# Shaping a nanobody against a Parcubacteria nucleotidyltransferase domain

An arginine, long and positively charged, stands on a helix at this binding site, which also takes in another helical stretch and the loop after it. The target is a polymerase beta nucleotidyltransferase domain-containing protein from the Parcubacteria group, possibly just one domain of it. All structures and binding outcomes here are computed, not measured.

Target sequence: MVDIKNVKPQIEKLAKRYNLALLVLFGSQATGLTHKESDVDVAYYSHGKLDFNHEILLNADLTGIFRNDKVSLINLKTASPLIAKEIVSKGVVLHTDDNFLFSQLYARVLRMYEEASPIFELRRQYLDYKIAKYRHV

Starting nanobody: EVQLVESGGGLVQTGDSLRLSCAASGSTFSDYAMAWFRQAPGKQRELVARVSSNGYPGYADFAKVRFTISRDTAKQTVYLQMSSLRPEDTAVYYCAVYVSGESYWGQGTQVTVSS

Structure prediction before any mutation:
Amino acid sequence: MVDIKNVKPQIEKLAKRYNLALLVLFGSQATGLTHKESDVDVAYYSHGKLDFNHEILLNADLTGIFRNDKVSLINLKTASPLIAKEIVSKGVVLHTDDNFLFSQLYARVLRMYEEASPIFELRRQYLDYKIAKYRHV
Amino acid sequence: EVQLVESGGGLVQTGDSLRLSCAASGSTFSDYAMAWFRQAPGKQRELVARVSSNGYPGYADFAKVRFTISRDTAKQTVYLQMSSLRPEDTAVYYCAVYVSGESYWGQGTQVTVSS
């Protein structure tokens, strides 16, 4: 189980180092349904471009912070709507700059559902309800 | 600005060991994660090993048993200790760091492993 309070100072330094707008813990570590040596699932959103080589080094620093070799990274800029919904609904925020990223993710998920087939019209209303539960601003 | 200089490469025999060094200048080395990559002729560059800013190592599967990455903060240097070298380890080895939005690479050091 990740001790969020213990790692917070290191996470803030990491976010500045990699120019991250958002860092979210999700998956089993966020829900508390962990086994010893469970994977650490982390989603990130960067202000600038963060290419494959930068992701390798970001991953390295996260493994050092969490003391766990098994850190999986998801880039929220390229994540599927289903993964993005899981991250927003069940994730624990490690770092955020604030409103920009939540508004962008929220609008992205809404647009994906609004472009769905007619059979998803009722699903769009449900998604709007679920997303509104997580929007406080 | 960061400059990286790799050294320690050379021609060796199958089964030999080598230690590669990556010396960094221009910024506080201990603040950044570092990685070793390699590129064989006609192949894409691939990760070999990485070390976090606080010294936590990680390895590609092929390297996990035979290679060890470490860092010496006082010397601002990262090492790659390679043992049980094989001809397929023949490549140019590069170190890399990410600083202020940019990747920096060394010019590489050649490792050649003969049969």
């Amino acid at each position: 189980m990740v001790d969020i309070k213990n790692v917070k100072p290191q996470i803030e330094k990491l976010a500045k180092r990699y120019n991250l707008a958002l860092l979210v813990l999700f998956g089993s570590q966020a829900t508390g349904l962990t086994h010893k040596e469970s994977d650490v699932d982390v989603a990130y959103y960067s202000h600038g471009k963060l290419d494959f080589n930068h992701e390798i080094l970001l991953n390295a620093d996260l493994t050092g912070i969490f003391r766990n070799d098994k850190v999986s990274l998801i880039n929220l800029k390229t994540a599927s709507p289903l993964i993005a919904k899981e991250i927003v609904s069940k994730g624990v925020v490690l770092h955020t700059d604030d409103n920009f990223l939540f508004s962008q993710l929220y609008a992205r998920v809404l647009r994906m559902y609004e472009e769905a087939s007619p059979i998803f019209e009722l699903r769009r209303q449900y998604l709007d309800y679920k997303i509104a539960k997580y929007r406080h601003v | 600005e960061v400059q990286l200089v790799e050294s320690g490469g050379g021609l060796v025999q199958t089964g030999d060991s080598l230690r590669l060094s990556c010396a960094a200048s221009g910024s506080t080395f201990s603040d950044y994660a570092m990685a070793w990559f390699r590129q064989a002729p006609g192949k894409q560059r691939e990760l070999v090993a990485r070390v976090s800013s606080n010294g936590y190592p990680g390895y590609a599967d092929f390297a996990k048993v035979r290679f060890t990455i470490s860092r010496d903060t006082a010397k601002q240097t990262v090492y790659l200790q390679m043992s049980s070298l094989r001809p397929e380890d023949t490549a140019v080895y590069y170190c890399a760091v990410y600083v202020s939005g940019e990747s920096y690479w060394g010019q590489g050091t050649q490792v050649t492993v003969s049969s």

Numbering runs sequentially along each chain and follows no antibody scheme. Each design alters the template, the best nanobody so far.

## CDR2 and the target's helix and loop

Design 1. Which is predicted to bind more strongly, the Y56H variant or the template?

Result: The template, by far. The binder's Y56 lies against the target's T63, G64, R67, N68 and D69 and hydrogen-bonds to D69. With histidine, no reliable binding arrangement emerges, perhaps because the smaller ring cannot span this patch.

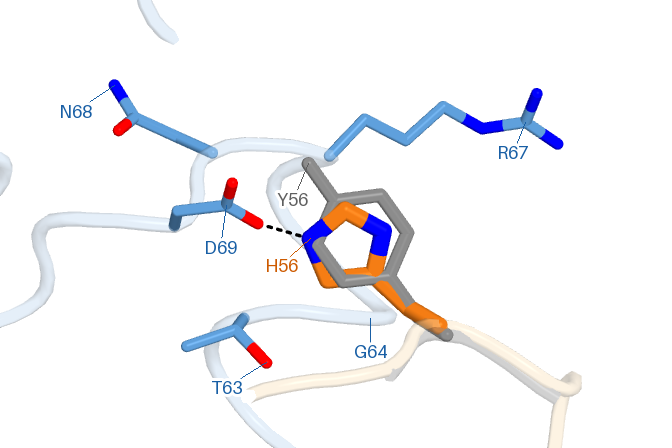
Y56H beside the target's T63, G64 and R67 to D69, with the old side chain gray, the new one orange and target residues blue. In every panel, a dashed line is a polar contact in that particular model; some don't hold up in repeat predictions, and the text doesn't count them.

Design 2. Does R50N reduce predicted affinity?

Result: Yes, sharply. The binder's R50 hydrogen-bonds to the target's N59 and rests against N59 and A60. The variant cannot be placed with confidence. Asparagine can also hydrogen-bond, but probably lacks the reach and bulk.

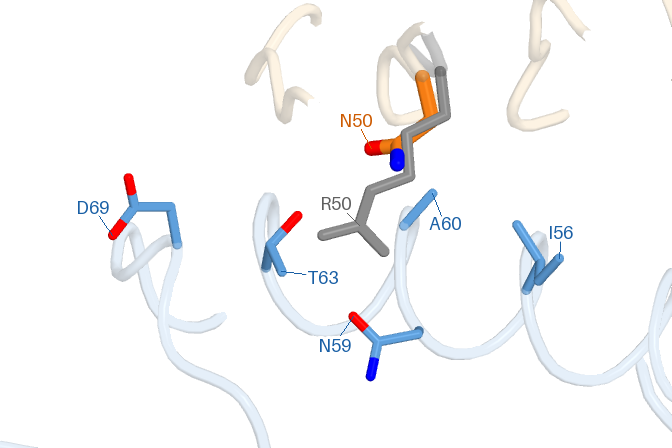
R50N with the target's I56, N59, A60, T63 and D69.

Design 3. Is combining R50Q with S53R expected to help binding, or is it a liability?

Result: It is a serious predicted liability. The template's R50 bonds to the target's N59, and its S53 bonds to the target's D61 through both backbone and side chain. The variant's placement is uncertain, and either change could be responsible.

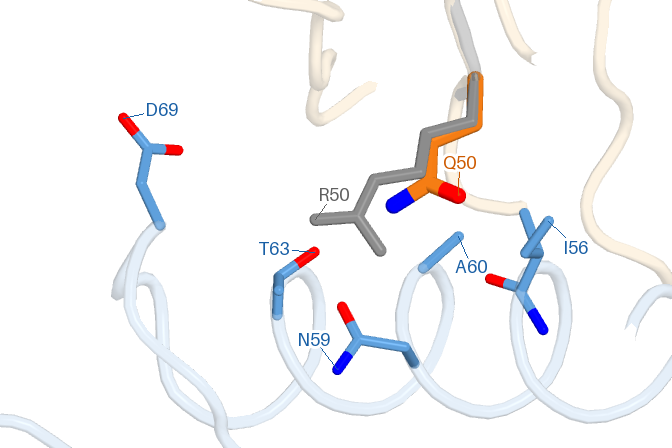
R50Q laid onto the template's pose, near the target's I56, N59, A60, T63 and D69.

Design 4. What is the modelled net effect of S53K on binding?

Result: A large loss. Lysine might seem a good partner for the target's acidic D61, yet no dependable complex is found. Serine's short hydrogen bonds to D61 suggest a close fit with little room for a long chain.

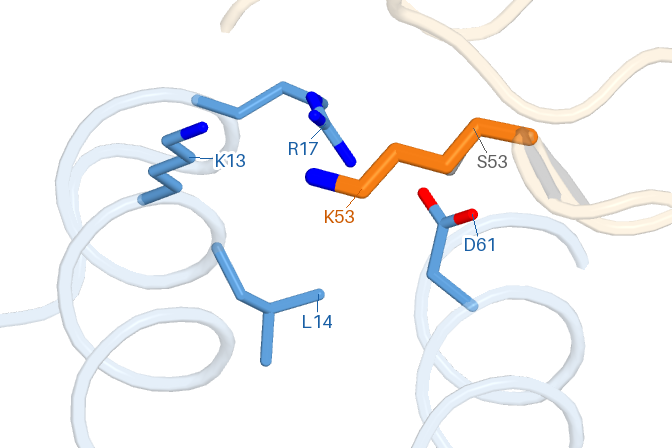
S53K laid onto the template's pose, near the target's K13, L14, R17 and D61.

Design 5. Is the R50W variant a stronger predicted binder than the template?

Result: Yes, stronger, and it becomes the template. Tryptophan trades arginine's contacts with the target's N59 and A60 for contact with the target's I56, and the nanobody shifts. In CDR1, A33 leaves the target's L57 for A60 and D61, forming a backbone hydrogen bond to D61. The binder's D31 loses its bond to the target's R17, and framework F37 leaves I56. A broad, largely nonpolar ring plausibly suits this helix face, though the shift may contribute too.

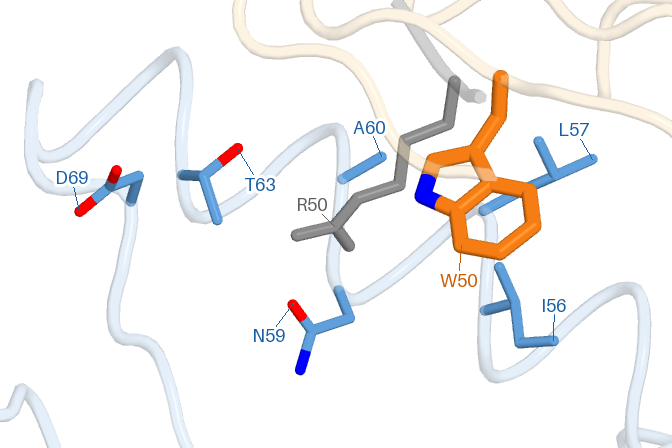
R50W with the target's I56, L57, N59, A60, T63 and D69.

## CDR3 and CDR2, on either side of the site

Design 6. Does Y98H raise predicted binding?

Result: It doesn't; it lowers it greatly. In CDR3, Y98 touches the target's Y18 and H54 while its backbone bonds to the target's R17. Histidine yields no trustworthy complex, possibly because it fills too little space in this template.

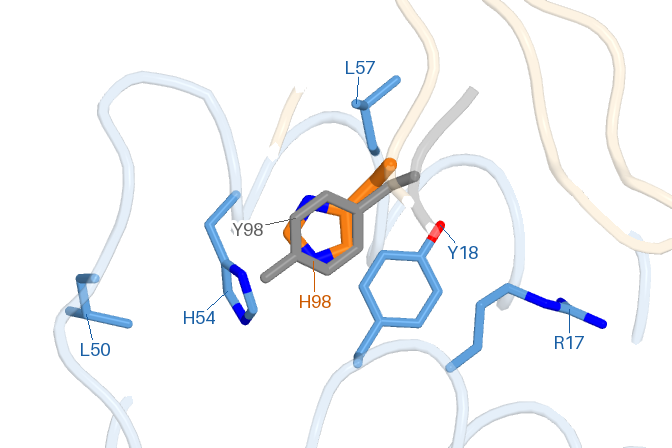
Y98H with the target's R17, Y18, L50, H54 and L57.

Design 7. With S52L and Y56L together, does the variant or the template rank higher in predicted binding?

Result: The template, by a wide margin. Its S52 only grazes the target's A60, T63 and G64. Its Y56 covers the target's T63 and R67 to D69, now bonding to the backbone of R67. The variant has no well-defined placement, which could reflect crowding at 52, the missing ring at 56, or both.

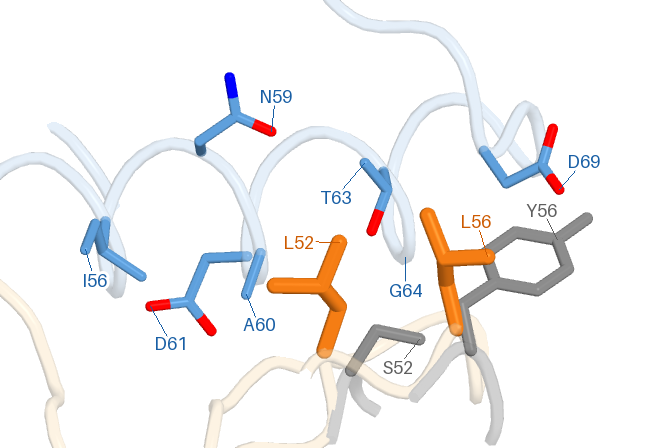
S52L and Y56L laid onto the template's pose, near the target's I56, N59, A60, D61, T63, G64 and D69.

Design 8. Do Y56R and Y98L together reduce expected affinity?

Result: Yes, steeply. Both binder tyrosines go at once, one from the target's R67 loop and the other from beside its Y18 and H54. No credible arrangement remains, and the two effects cannot be separated.

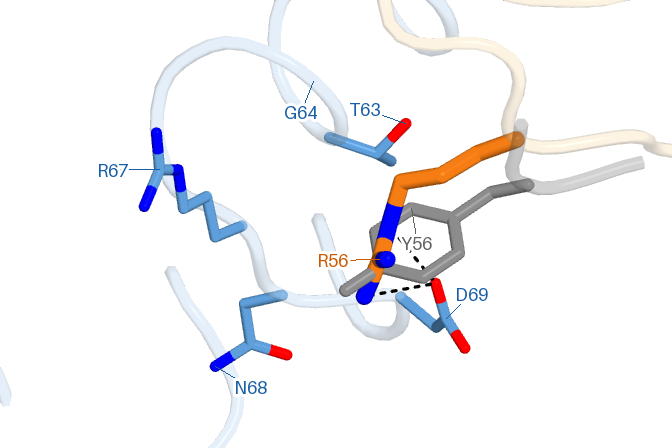
Y56R with the target's T63, G64, R67, N68 and D69.

Design 9. Is S103I a predicted improvement or a liability?

Result: An improvement, and it joins the template. In CDR3, serine's hydrogen bond to the target's H54 gives way to isoleucine resting against both H54 and L57. Burying nonpolar surface beside a ring and a leucine is probably worth more than that bond.

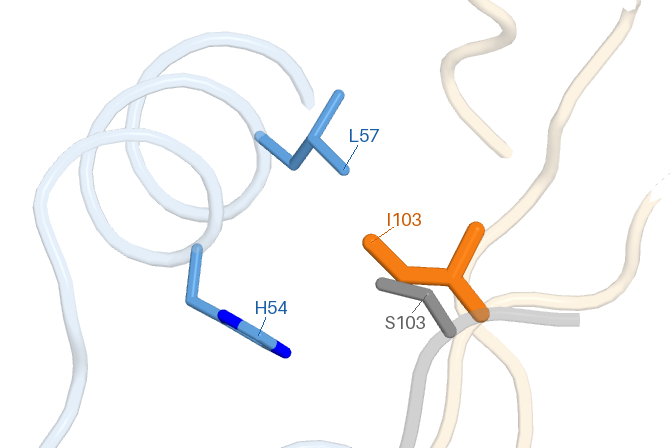
S103I with the target's H54 and L57.

Design 10. What net effect on binding is computed for Y56D?

Result: A heavy loss, with no convincing complex. Aspartate could in principle pair with the target's R67, but it removes the ring covering T63 and the loop, and may be repelled by the target's D69.

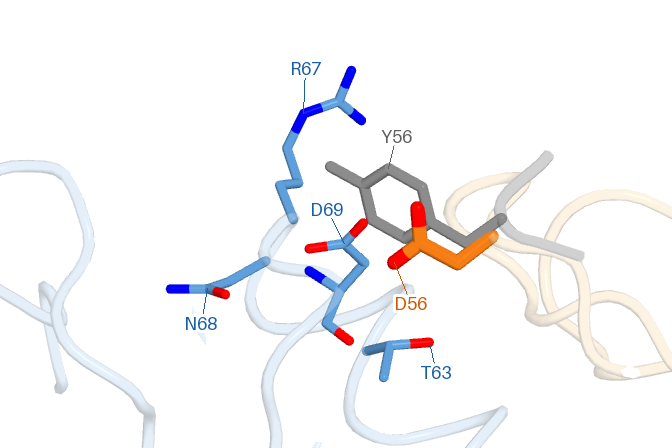
Y56D laid onto the template's pose, near the target's T63, R67, N68 and D69.

Design 11. Is the variant carrying Y56Q and Y98H predicted to be stronger than the template?

Result: No, weaker. The binder's Q56 retains only the target's T63, losing the loop contacts and the bond to R67. H98 keeps the target's R17 and Y18 but swaps H54 for L57. Elsewhere, W50 moves from the target's I56 to A60, S52 meets T63, and I103 reaches the target's N53. Losing the loop is a plausible cost, though neither change is isolated.

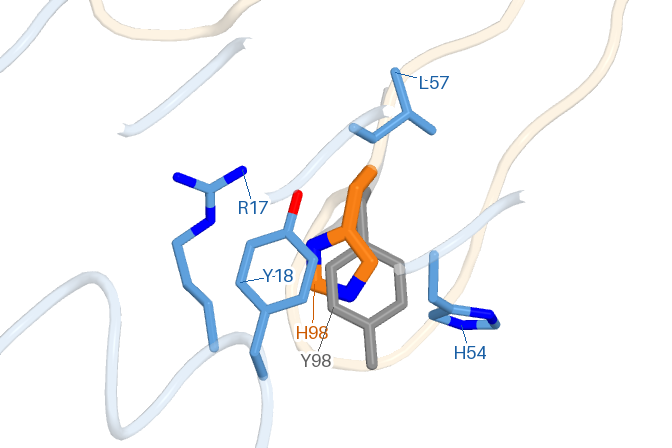
Y98H with the target's R17, Y18, H54 and L57.

## CDR1 and the tip of CDR2

Design 12. Do Y32Q and A33N together raise modelled binding?

Result: They don't; it falls a long way. The binder's Y32 leans on the target's R17, while A33 sits against A60 and D61 with its backbone bonded to D61. The variant's position is unresolved. Losing the ring or enlarging the alanine could each explain this.

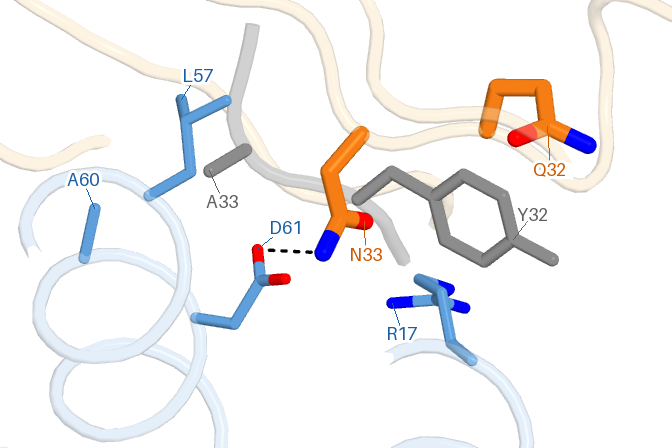
Y32Q and A33N with the target's R17, L57, A60 and D61.

Design 13. Which is expected to bind more strongly, the S53Q variant or the template?

Result: The template, by far. The binder's S53 now only brushes the target's G64, so lost contacts hardly explain why glutamine gives no reliable complex. As with lysine, a longer side chain may not fit.

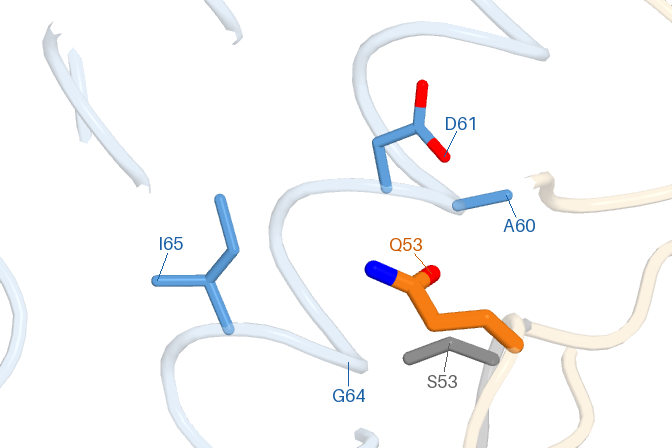
S53Q with the target's A60, D61, G64 and I65.

Design 14. Does N54T reduce predicted affinity?

Result: Yes, greatly, and the binding arrangement becomes uncertain. The binder's N54 makes only glancing contact with the target's T63, G64 and R67, so contacts do not account for the drop. Branched threonine might distort the CDR2 turn.

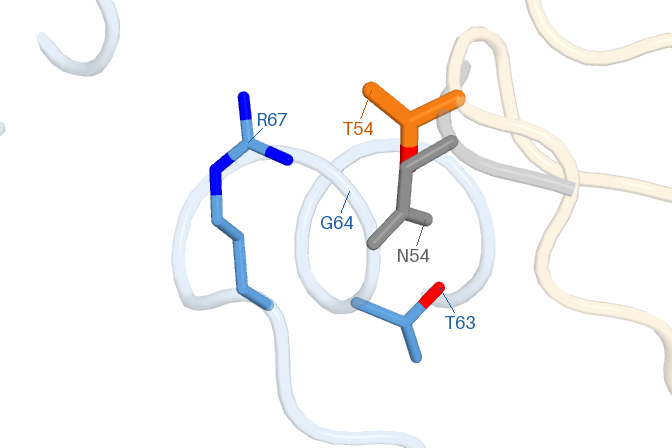
N54T with the target's T63, G64 and R67.

## The target's two arginines

Design 15. Is pairing T28D with Y98H predicted to improve binding, or is it a liability?

Result: It improves predicted binding, and both changes enter the template. CDR1 position 28 has no steady target contact before or after. H98 keeps the backbone bond to the target's R17 and adds a side-chain one, touching R17, Y18 and L57 but no longer H54. W50 leaves the target's I56 for A60 and T63, S52 meets T63, and the binder's Y56 loses its bond to R67.

The extra bond may help, but Y98H alone fares badly in design 6, before S103I. Its value may depend on I103 or D28, so neither change in this pair can take sole credit.

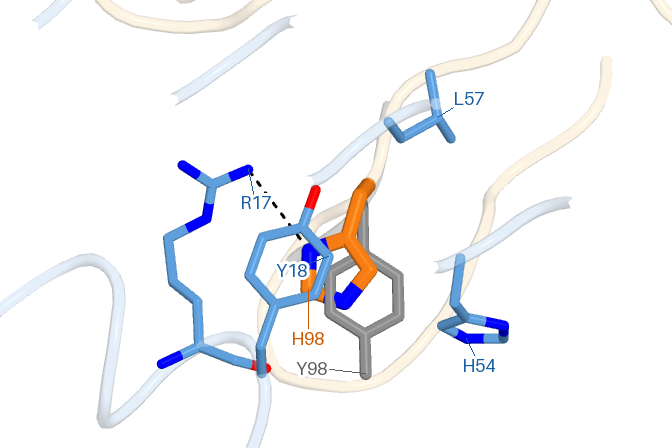
Y98H with the target's R17, Y18, H54 and L57.

Design 16. What is the expected net effect of Y56W with G101K?

Result: A large loss in predicted binding, with no dependable placement. The template's Y56 covers the target's T63 and R67 loop, and its G101 forms a backbone-to-backbone hydrogen bond with the target's R17. Tryptophan may be too bulky, or lysine may disturb CDR3 and repel R17; the pair leaves this open.

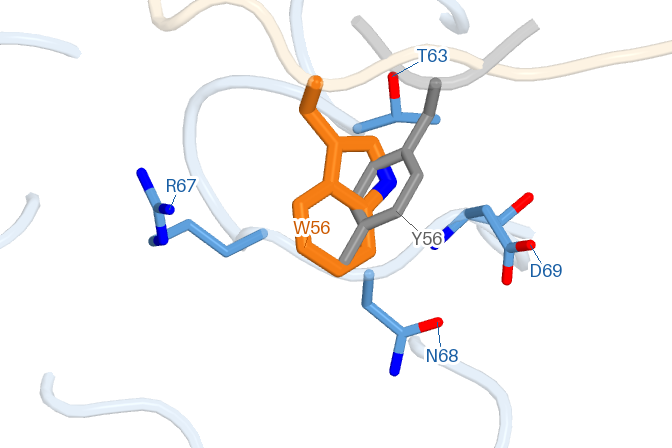
Y56W with the target's T63, R67, N68 and D69.

## The whole interface

The best nanobody is design 15, carrying T28D, R50W, Y98H and S103I. Its predicted binding is far better than that of the starting nanobody, and its interface is modelled with confidence.

Final sequence: EVQLVESGGGLVQTGDSLRLSCAASGSDFSDYAMAWFRQAPGKQRELVAWVSSNGYPGYADFAKVRFTISRDTAKQTVYLQMSSLRPEDTAVYYCAVHVSGEIYWGQGTQVTVSS

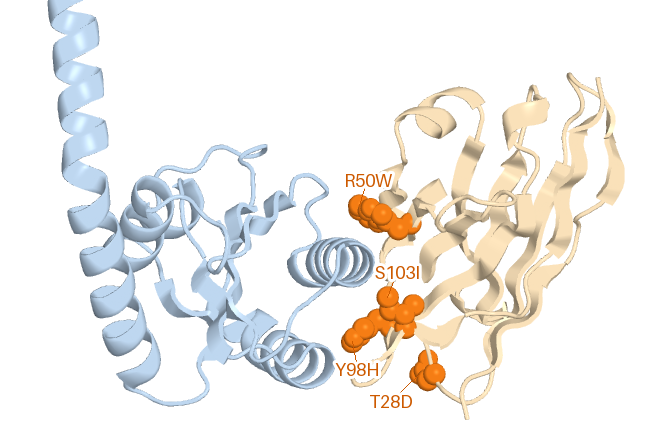
The final complex, with the target pale blue, the binder pale orange and side chains that differ from the start as orange spheres.

The predictions favor a binder that covers the target's helical face with largely nonpolar side chains: tryptophan at 50 over A60 and T63, and isoleucine at 103 against N53, H54 and L57. Framework F37 and L47 add contacts with the target's N53 and I56. Along the target's loop, they favor tyrosine at binder position 56, since every design replacing it does worse, although only histidine and aspartate are tried alone.

At the other side, the favored design holds the target's R17 with Y32, H98 and the backbone of G101. Histidine at 98 is supported only alongside D28 and I103. Keeping A33, S52, S53 and N54 is also favored, with the clearest evidence for 53 and 54.

The predictions argue against a short polar residue at binder position 50, long side chains at 53 and threonine at 54. They also caution against adding a charge merely because an opposite one lies nearby, as fit appears to matter more here.